Substitutions in a minibinder against ribosome hibernation promoting factor

The target is ribosome hibernation promoting factor.

Target sequence: MNLTISGHHLEVTPALREYVLTKLDRVTRHFDQVVDVSVLLTVEKLKEKERRQKAEVNLHVKGKDIFCETSHEDLYAAIDELMDKLDRQVVKHKDRLQDHHHQSPKRLNGDLGEPLS

Starting binder sequence: DEEEEIRERIRRFRQELPDLMRLFLSNMRDAYDDYRRSGDRREFIREIRRYMRTFMRLFREAVEEFMRFMRSR

The two are predicted to dock like this:
């Protein structure tokens, strides 16, 4: 798995890089279809502070890309939310891969009120 | 200006430690969550040790980078 972490208008420090690596590893370690991962962290010049820190991920699997993005006033919170979104997409993609043997998806959605605290 | 560059490097170093602590605490939280699901106490301790080694390595690298900058003066 090749990982690229880039910054636009911010410096990707060793601590920030390790934060991304560690969180991403937890999302992808049980999904071995990953070829490449690209993470882009951006500081945008917006008047709304809560949208100034942007985090994007593009997960390249064989024959498909999974893309997620978030904005937040705090970069680490943006990364946390990004990884949550990516995890949900990875789970959904894995379910589709299994679905060619199973055609009865249960009520997988609908209970969206479970906090992960 | 050399003094401005030194001030910027000190500012970066002062910011690096809080960021490293955030990383360590986040990793500890994740390790504890894993332990709650598995009950595997030995793996929990092993993960904490691994995260502590990562913290120490990154902090040492930050200190060495700053010292290298100061020695090049």
């Amino acid at each position: 798995m090749n990982l690229t972490i880039s910054g636009h208008h911010l410096e990707v420090t060793p601590a920030l890089r390790e934060y991304v690596l560690t969180k991403l590893d937890r999302v992808t370690r049980h999904f071995d279809q990953v070829v490449d991962v690209s993470v882009l962290l951006t500081v945008e010049k917006l008047k709304e502070k809560e949208r100034r820190q942007k985090a994007e991920v593009n997960l390249h699997v064989k024959g498909k890309d999974i893309f997620c993005e978030t904005s937040h006033e705090d970069l680490y919170a943006a990364i946390d939310e990004l990884m949550d979104k990516l995890d949900r997409q990875v789970v959904k993609h894995k379910d589709r891969l299994q679905d060619h043997h199973h055609q009865s998806p249960k009520r997988l959605n609908g209970d969206l009120g479970e906090p992960l605290s | 200006d050399e003094e401005e560059e030194i001030r910027e490097r000190i500012r970066r170093f002062r910011q690096e430690l809080p960021d490293l602590m955030r990383l360590f605490l986040s990793n500890m939280r994740d390790a504890y969550d894993d332990y709650r699901r598995s009950g595997d106490r030995r793996e929990f301790i092993r993960e904490i040790r691994r995260y502590m080694r990562t913290f120490m390595r990154l902090f040492r690298e930050a200190v060495e980078e700053f010292m290298r900058f100061m020695r090049s003066r």

All structures and outcomes here come from computation, and none is measured in an assay.

What verdict would you give L to Y at position 20, D to V at position 30 and L to H at position 58, made together? The starting binder, which serves as the parent sequence, has no reliable placement on the target, so its contacts are unknown.

Prediction: Unfavourable; modelled binding goes down. This variant alters both binder helices and still has no settled position.

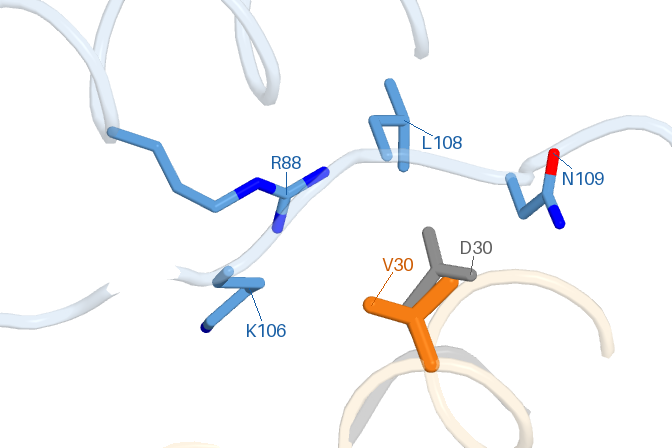
D to V at position 30 with target R88, K106, L108 and N109; close-ups show the old side chain in gray, the new in orange and target residues in blue. The close-ups each come from a single predicted structure, whose polar contacts are dashed; only those that persist from model to model count as bonds in the text.

Give me a call on R to Y at position 22 with R to H at position 57: keep, cut, or indifferent? Each helix gives up an arginine with no known partner.

Prediction: Cut; expected binding worsens. The placement stays uncertain, so no contact explains the drop.

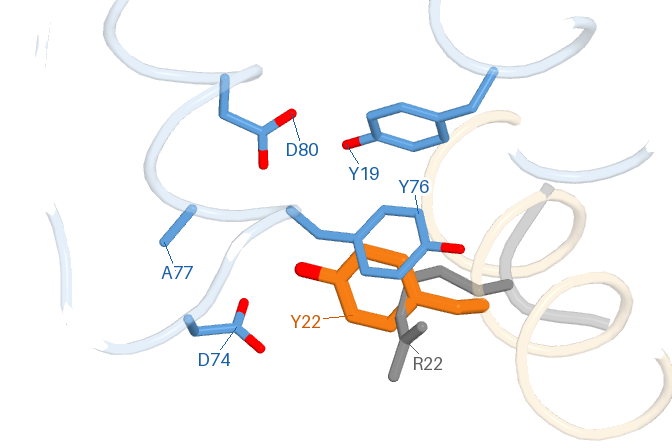
R to Y at position 22, with target Y19, D74, Y76, A77 and D80.

Could you tell me whether L to H at position 20, R to V at position 22 and D to Q at position 30 together improve affinity? All lie in the first helix, with no established contacts.

Prediction: No, computed affinity drops. The variant docks nowhere convincingly, and the three effects cannot be separated.

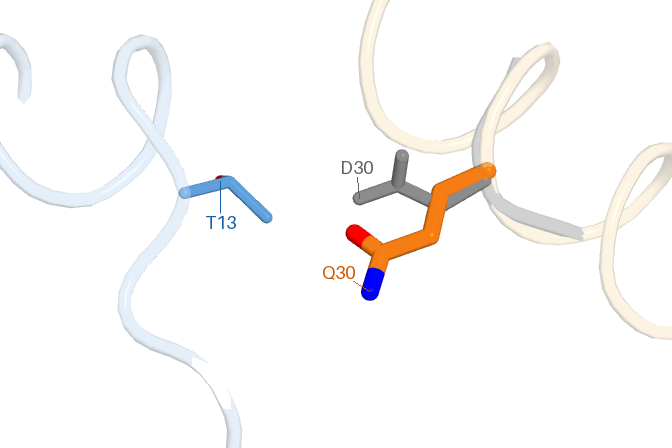
D to Q at position 30, with target T13.

Which label fits D to Y at position 19 with L to A at position 23: beneficial, detrimental, or neutral? These residues sit a turn apart on the first helix, their partners unknown.

Prediction: Detrimental. There is no dependable complex to interpret, and the starting binder remains the parent sequence.

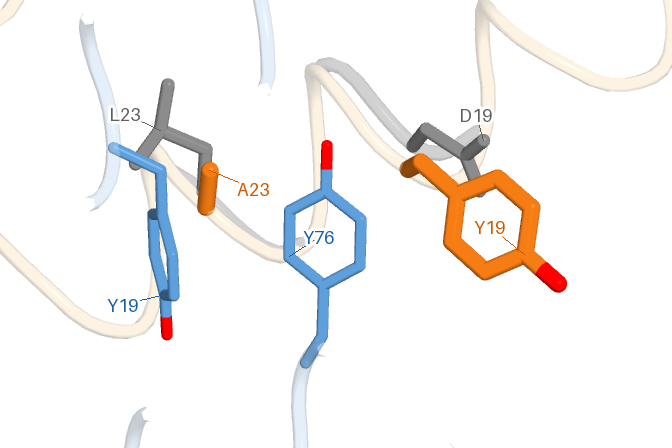
D to Y at position 19 and L to A at position 23, with target Y19 and Y76.

What is your verdict on R to Q at position 22 alone? This first-helix arginine has no defined contact.

Prediction: Favourable; modelled binding goes up. The binder now takes a clear position, with its Q22 against target Y76. A shorter, uncharged but polar side chain may fit better beside that ring. Q22 enters the parent sequence.

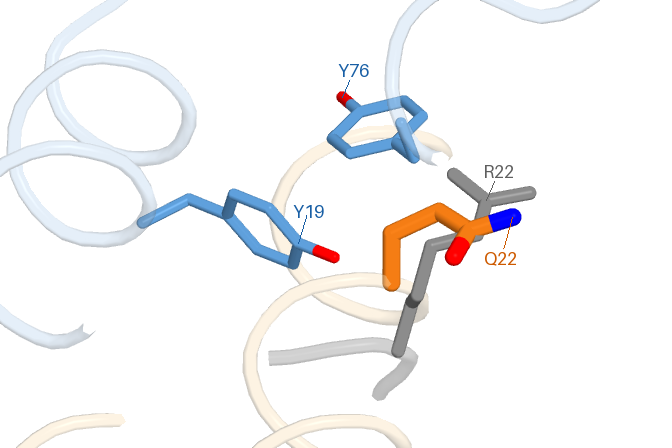
R to Q at position 22, with target Y19 and Y76.

Keep, cut, or indifferent: what is your call on Y to R at position 32? This first-helix tyrosine makes no consistent contact with the target.

Prediction: Keep; expected binding improves, and R32 is carried forward. It finds no regular partner either, and binder R29 loses a salt bridge to target D80. The contacts do not explain the gain.

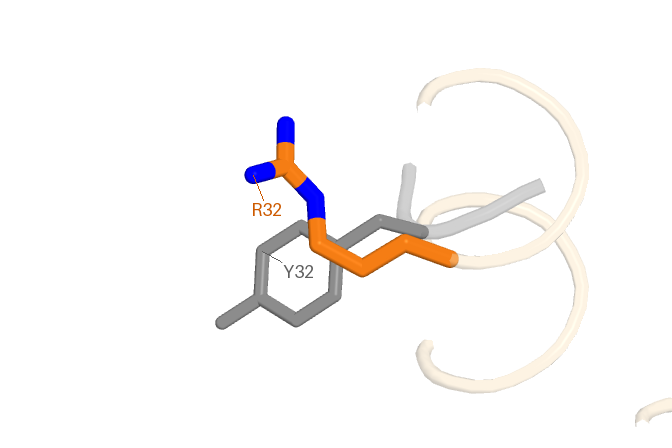
Y to R at position 32, with no target residue near enough to draw.

Does affinity improve with R to K at position 12, F to Y at position 44 and R to N at position 68? Binder R12, on the first helix, only grazes target E11, while the other two, on the second, have no lasting target contacts.

Prediction: Yes, computed affinity improves. Binder K12 rests against target E11, while Y44 and N68 remain uninvolved. Lysine may fit that acidic loop residue better, but no substitution can be credited separately. All three join the parent sequence.

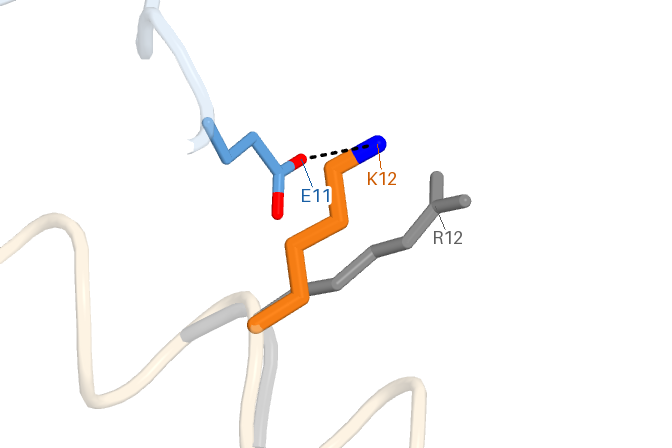
R to K at position 12, with target E11.

Is Q to R at position 22 beneficial, detrimental, or neutral? In the parent sequence, Q22 lies against target Y76.

Prediction: Detrimental, by a wide margin. Binder R22 still touches Y76 and adds a salt bridge to target D74, and binder R57 gains one to target E18. However, binder E16 leaves target P14, and binder D19 loses its hydrogen bond to target T13. The longer arginine may shift the helix at a cost the new salt bridges cannot repay. Q22 stays.

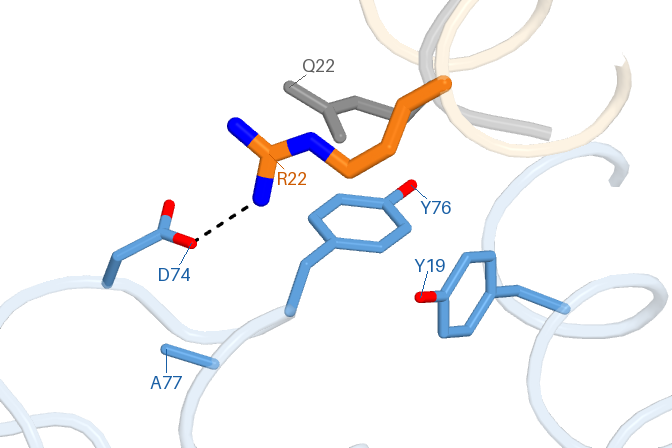
Q to R at position 22, with target Y19, D74, Y76 and A77.

How would you judge R to E at position 9 for binding? This arginine, early in the first helix, has no stable target partner.

Prediction: Neutral; modelled binding is about flat. The glutamate has no partner either, which probably explains why reversing the charge matters little. The parent sequence retains R9.

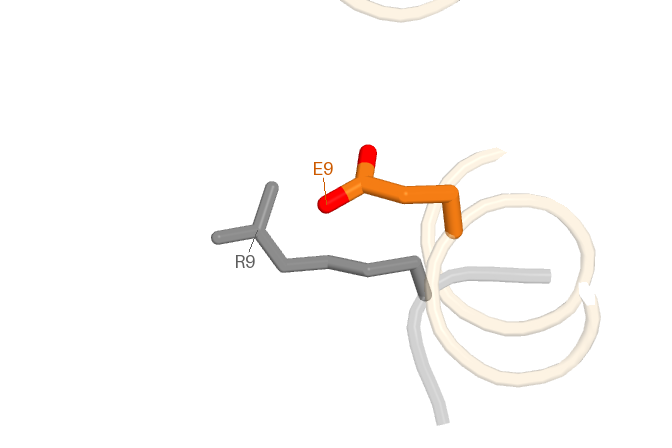
R to E at position 9, with no target residue within drawing range.

Would you keep, cut, or be indifferent to P to I at position 18 with E to A at position 65? They lie in the first and second helices respectively, and neither regularly touches the target.

Prediction: Keep; expected binding improves, and both pass into the parent sequence. Neither new residue engages the target. Proline disrupts helices and alanine favours them, so a steadier fold is a plausible cause, though the share of each is unknown.

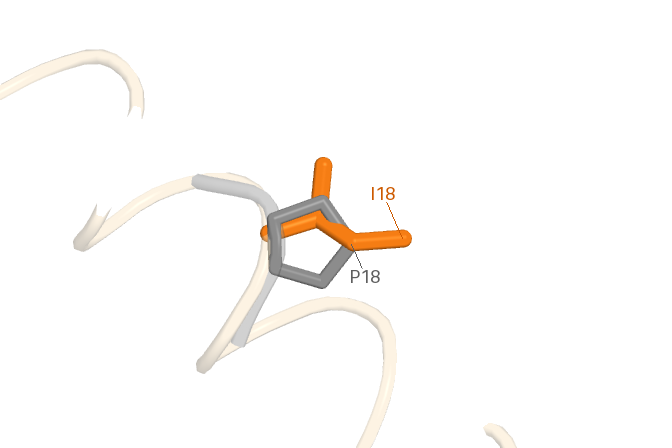
P to I at position 18, with no target residue close enough to show.

Can you say whether D to S at position 19 improves affinity? Binder D19 hydrogen-bonds to target T13 and Y76 and sits against target A15.

Prediction: No, computed affinity drops sharply, and the binder can no longer be placed reliably. Serine is shorter and uncharged, and probably cannot link the two target hydroxyls as the carboxylate does. D19 stays.

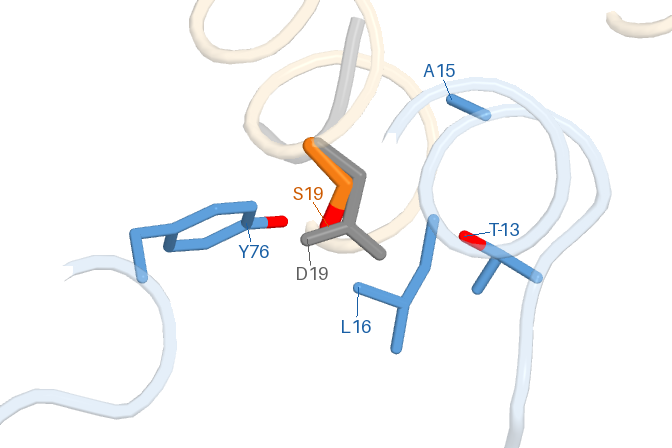
D to S at position 19, with target T13, A15, L16 and Y76.

Choose one label for T to E at position 54: beneficial, detrimental, or neutral? Binder T54, on the second helix, leans on target E18.

Prediction: Strongly detrimental, so T54 stays. The glutamate holds no target contact. Target A15 gains binder L23 as a neighbour but loses binder D19 and L20, and the salt bridge from binder D30 to target K23 breaks. Repulsion from the similarly charged target E18 may displace the binder.

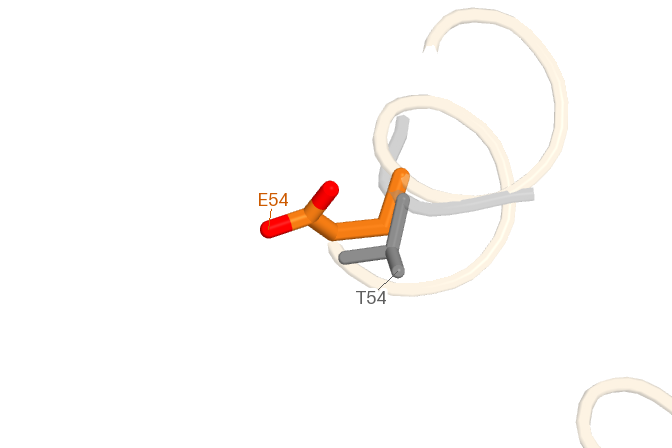
T to E at position 54, with no target residue near enough to draw.

What verdict would you give D to Y at position 19? The aspartate links target T13 and Y76 beside A15.

Prediction: Unfavourable; modelled binding goes far down, and the docking becomes uncertain. An aromatic ring is probably too bulky here and cannot reproduce the carboxylate's hydrogen bonds. The parent sequence is unchanged.

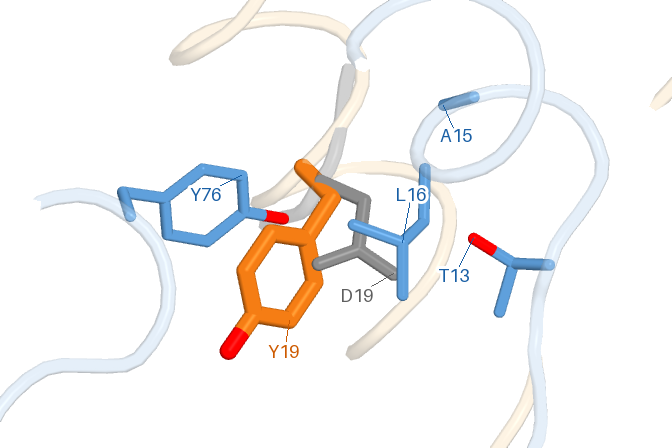
D to Y at position 19, with target T13, A15, L16 and Y76.

What is your call on Q to L at position 22, D to W at position 30 and L to W at position 58: keep, cut, or indifferent? Binder Q22 touches target Y76, binder D30 forms salt bridges with target K23 and R26, and binder L58 meets target E18.

Prediction: Cut; expected binding worsens greatly, with no trustworthy arrangement of the complex. Lost charge pairing and added bulk are both plausible causes, but the variant does not separate them.

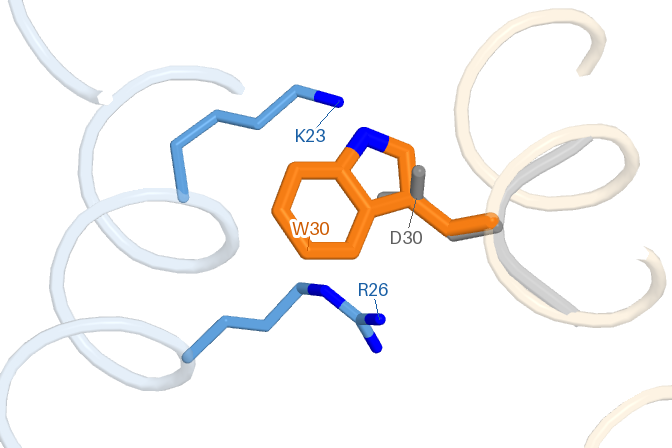
D to W at position 30, with target K23 and R26.

Would D to G at position 19 with S to Y at position 26 improve affinity? Binder D19 bonds to target T13 and Y76. Two turns along, binder S26 lies against target Y19 and hydrogen-bonds to target K23.

Prediction: No, computed affinity falls steeply, and the variant is set aside. Its position is unresolved. Glycine removes the carboxylate and may loosen the helix, while tyrosine may crowd the space serine fills.

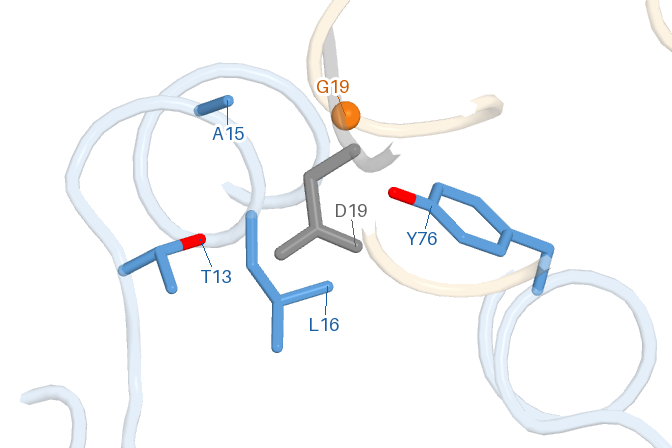
D to G at position 19, with target T13, A15, L16 and Y76.

Beneficial, detrimental, or neutral: which describes D to L at position 19, Q to Y at position 22 and S to Q at position 26? The old residues line one face of the first helix, together contacting target T13, A15, Y19, K23 and Y76.

Prediction: Severely detrimental, so none is retained. No clear binding geometry emerges. Leucine's side chain cannot hydrogen-bond, and the other two replacements may be too large, though blame cannot be assigned individually.

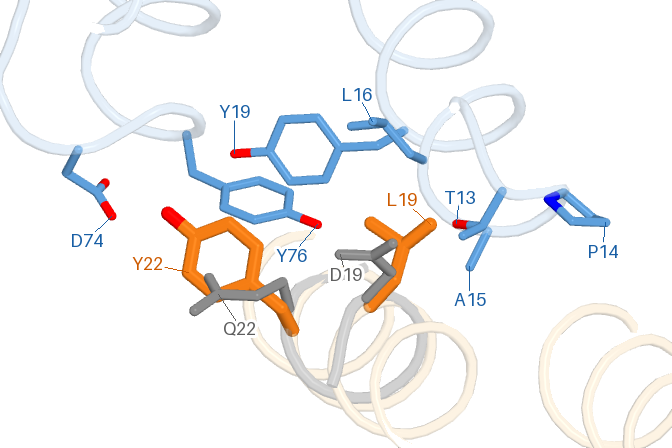
D to L at position 19 and Q to Y at position 22, with target residues including T13, A15, Y19 and Y76.

What is your verdict on D to E at position 19? The aspartate touches target A15 and accepts hydrogen bonds from target T13 and Y76.

Prediction: Unfavourable; modelled binding goes down a long way. Binder E19 keeps the bond to T13 but loses Y76 and A15, and binder Q22 also parts from Y76. Since the charge is unchanged, side-chain length appears to matter. D19 stays.

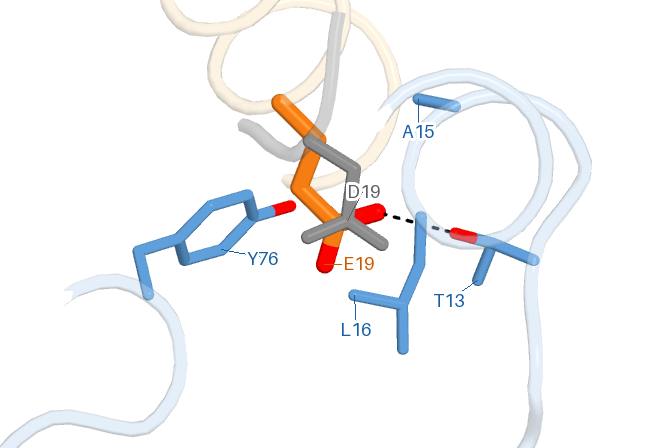
D to E at position 19, with target T13, A15, L16 and Y76.

Give me a call on K to R at position 12 with D to L at position 19: keep, cut, or indifferent? Binder K12 now both touches target E11 and forms a salt bridge with it, while binder D19 contacts target T13, A15 and Y76.

Prediction: Cut; expected binding is much worse, and the placement is unreliable. The single substitutions at position 19 make loss of the aspartate the likelier cause, although the arginine may contribute.

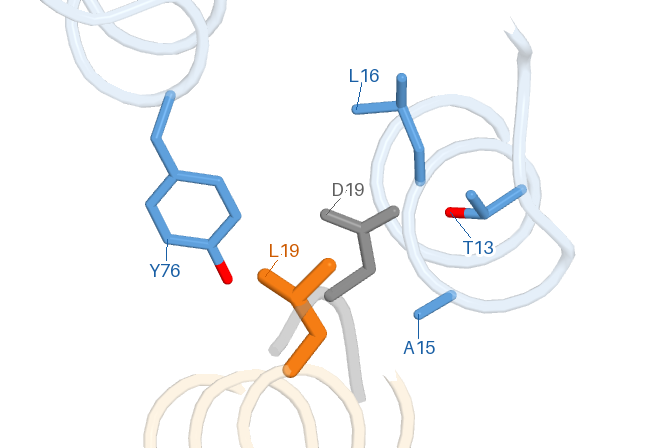
D to L at position 19, with target T13, A15, L16 and Y76.

The best design overall carries K12, I18, Q22, R32, Y44, A65 and N68. It is predicted to bind far better than the starting binder, with a confidently modelled interface.

Final sequence: DEEEEIRERIRKFRQELIDLMQLFLSNMRDARDDYRRSGDRREYIREIRRYMRTFMRLFREAVEAFMNFMRSR

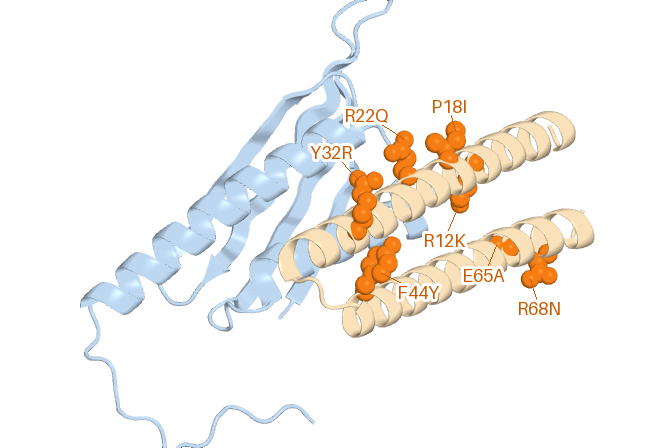
The whole final complex, with the target pale blue, the binder pale orange and side chains that differ from the start as orange spheres.

Against this target, the predictions favour an interface carried mainly by the binder's first helix. The clearest preference is aspartate at position 19, linking target T13 and Y76; serine, tyrosine and even glutamate each fare far worse. At position 22, glutamine against target Y76 is preferred to arginine, despite arginine's extra salt bridge.

Other contacts appear in the model but are not tested singly. Binder L20 covers target A15, binder L23 meets target E18 and Y19, binder E16 touches target T13, and the binder's small, polar S26 fits by target Y19 and K23. Opposite charges pair at both ends: binder K12 with target E11, binder D30 with target K23 and R26, and binder D34 with target R26, although binder R37 puts a like charge nearby. From the second helix, uncharged T54 and L58 rest on target E18.

The predictions favour avoiding glutamate at position 54 and, less certainly, bulky replacements at positions 26, 30 and 58. Outside the direct contacts, they favour R32 and the pairing of I18 with A65, the latter perhaps by steadying the helices.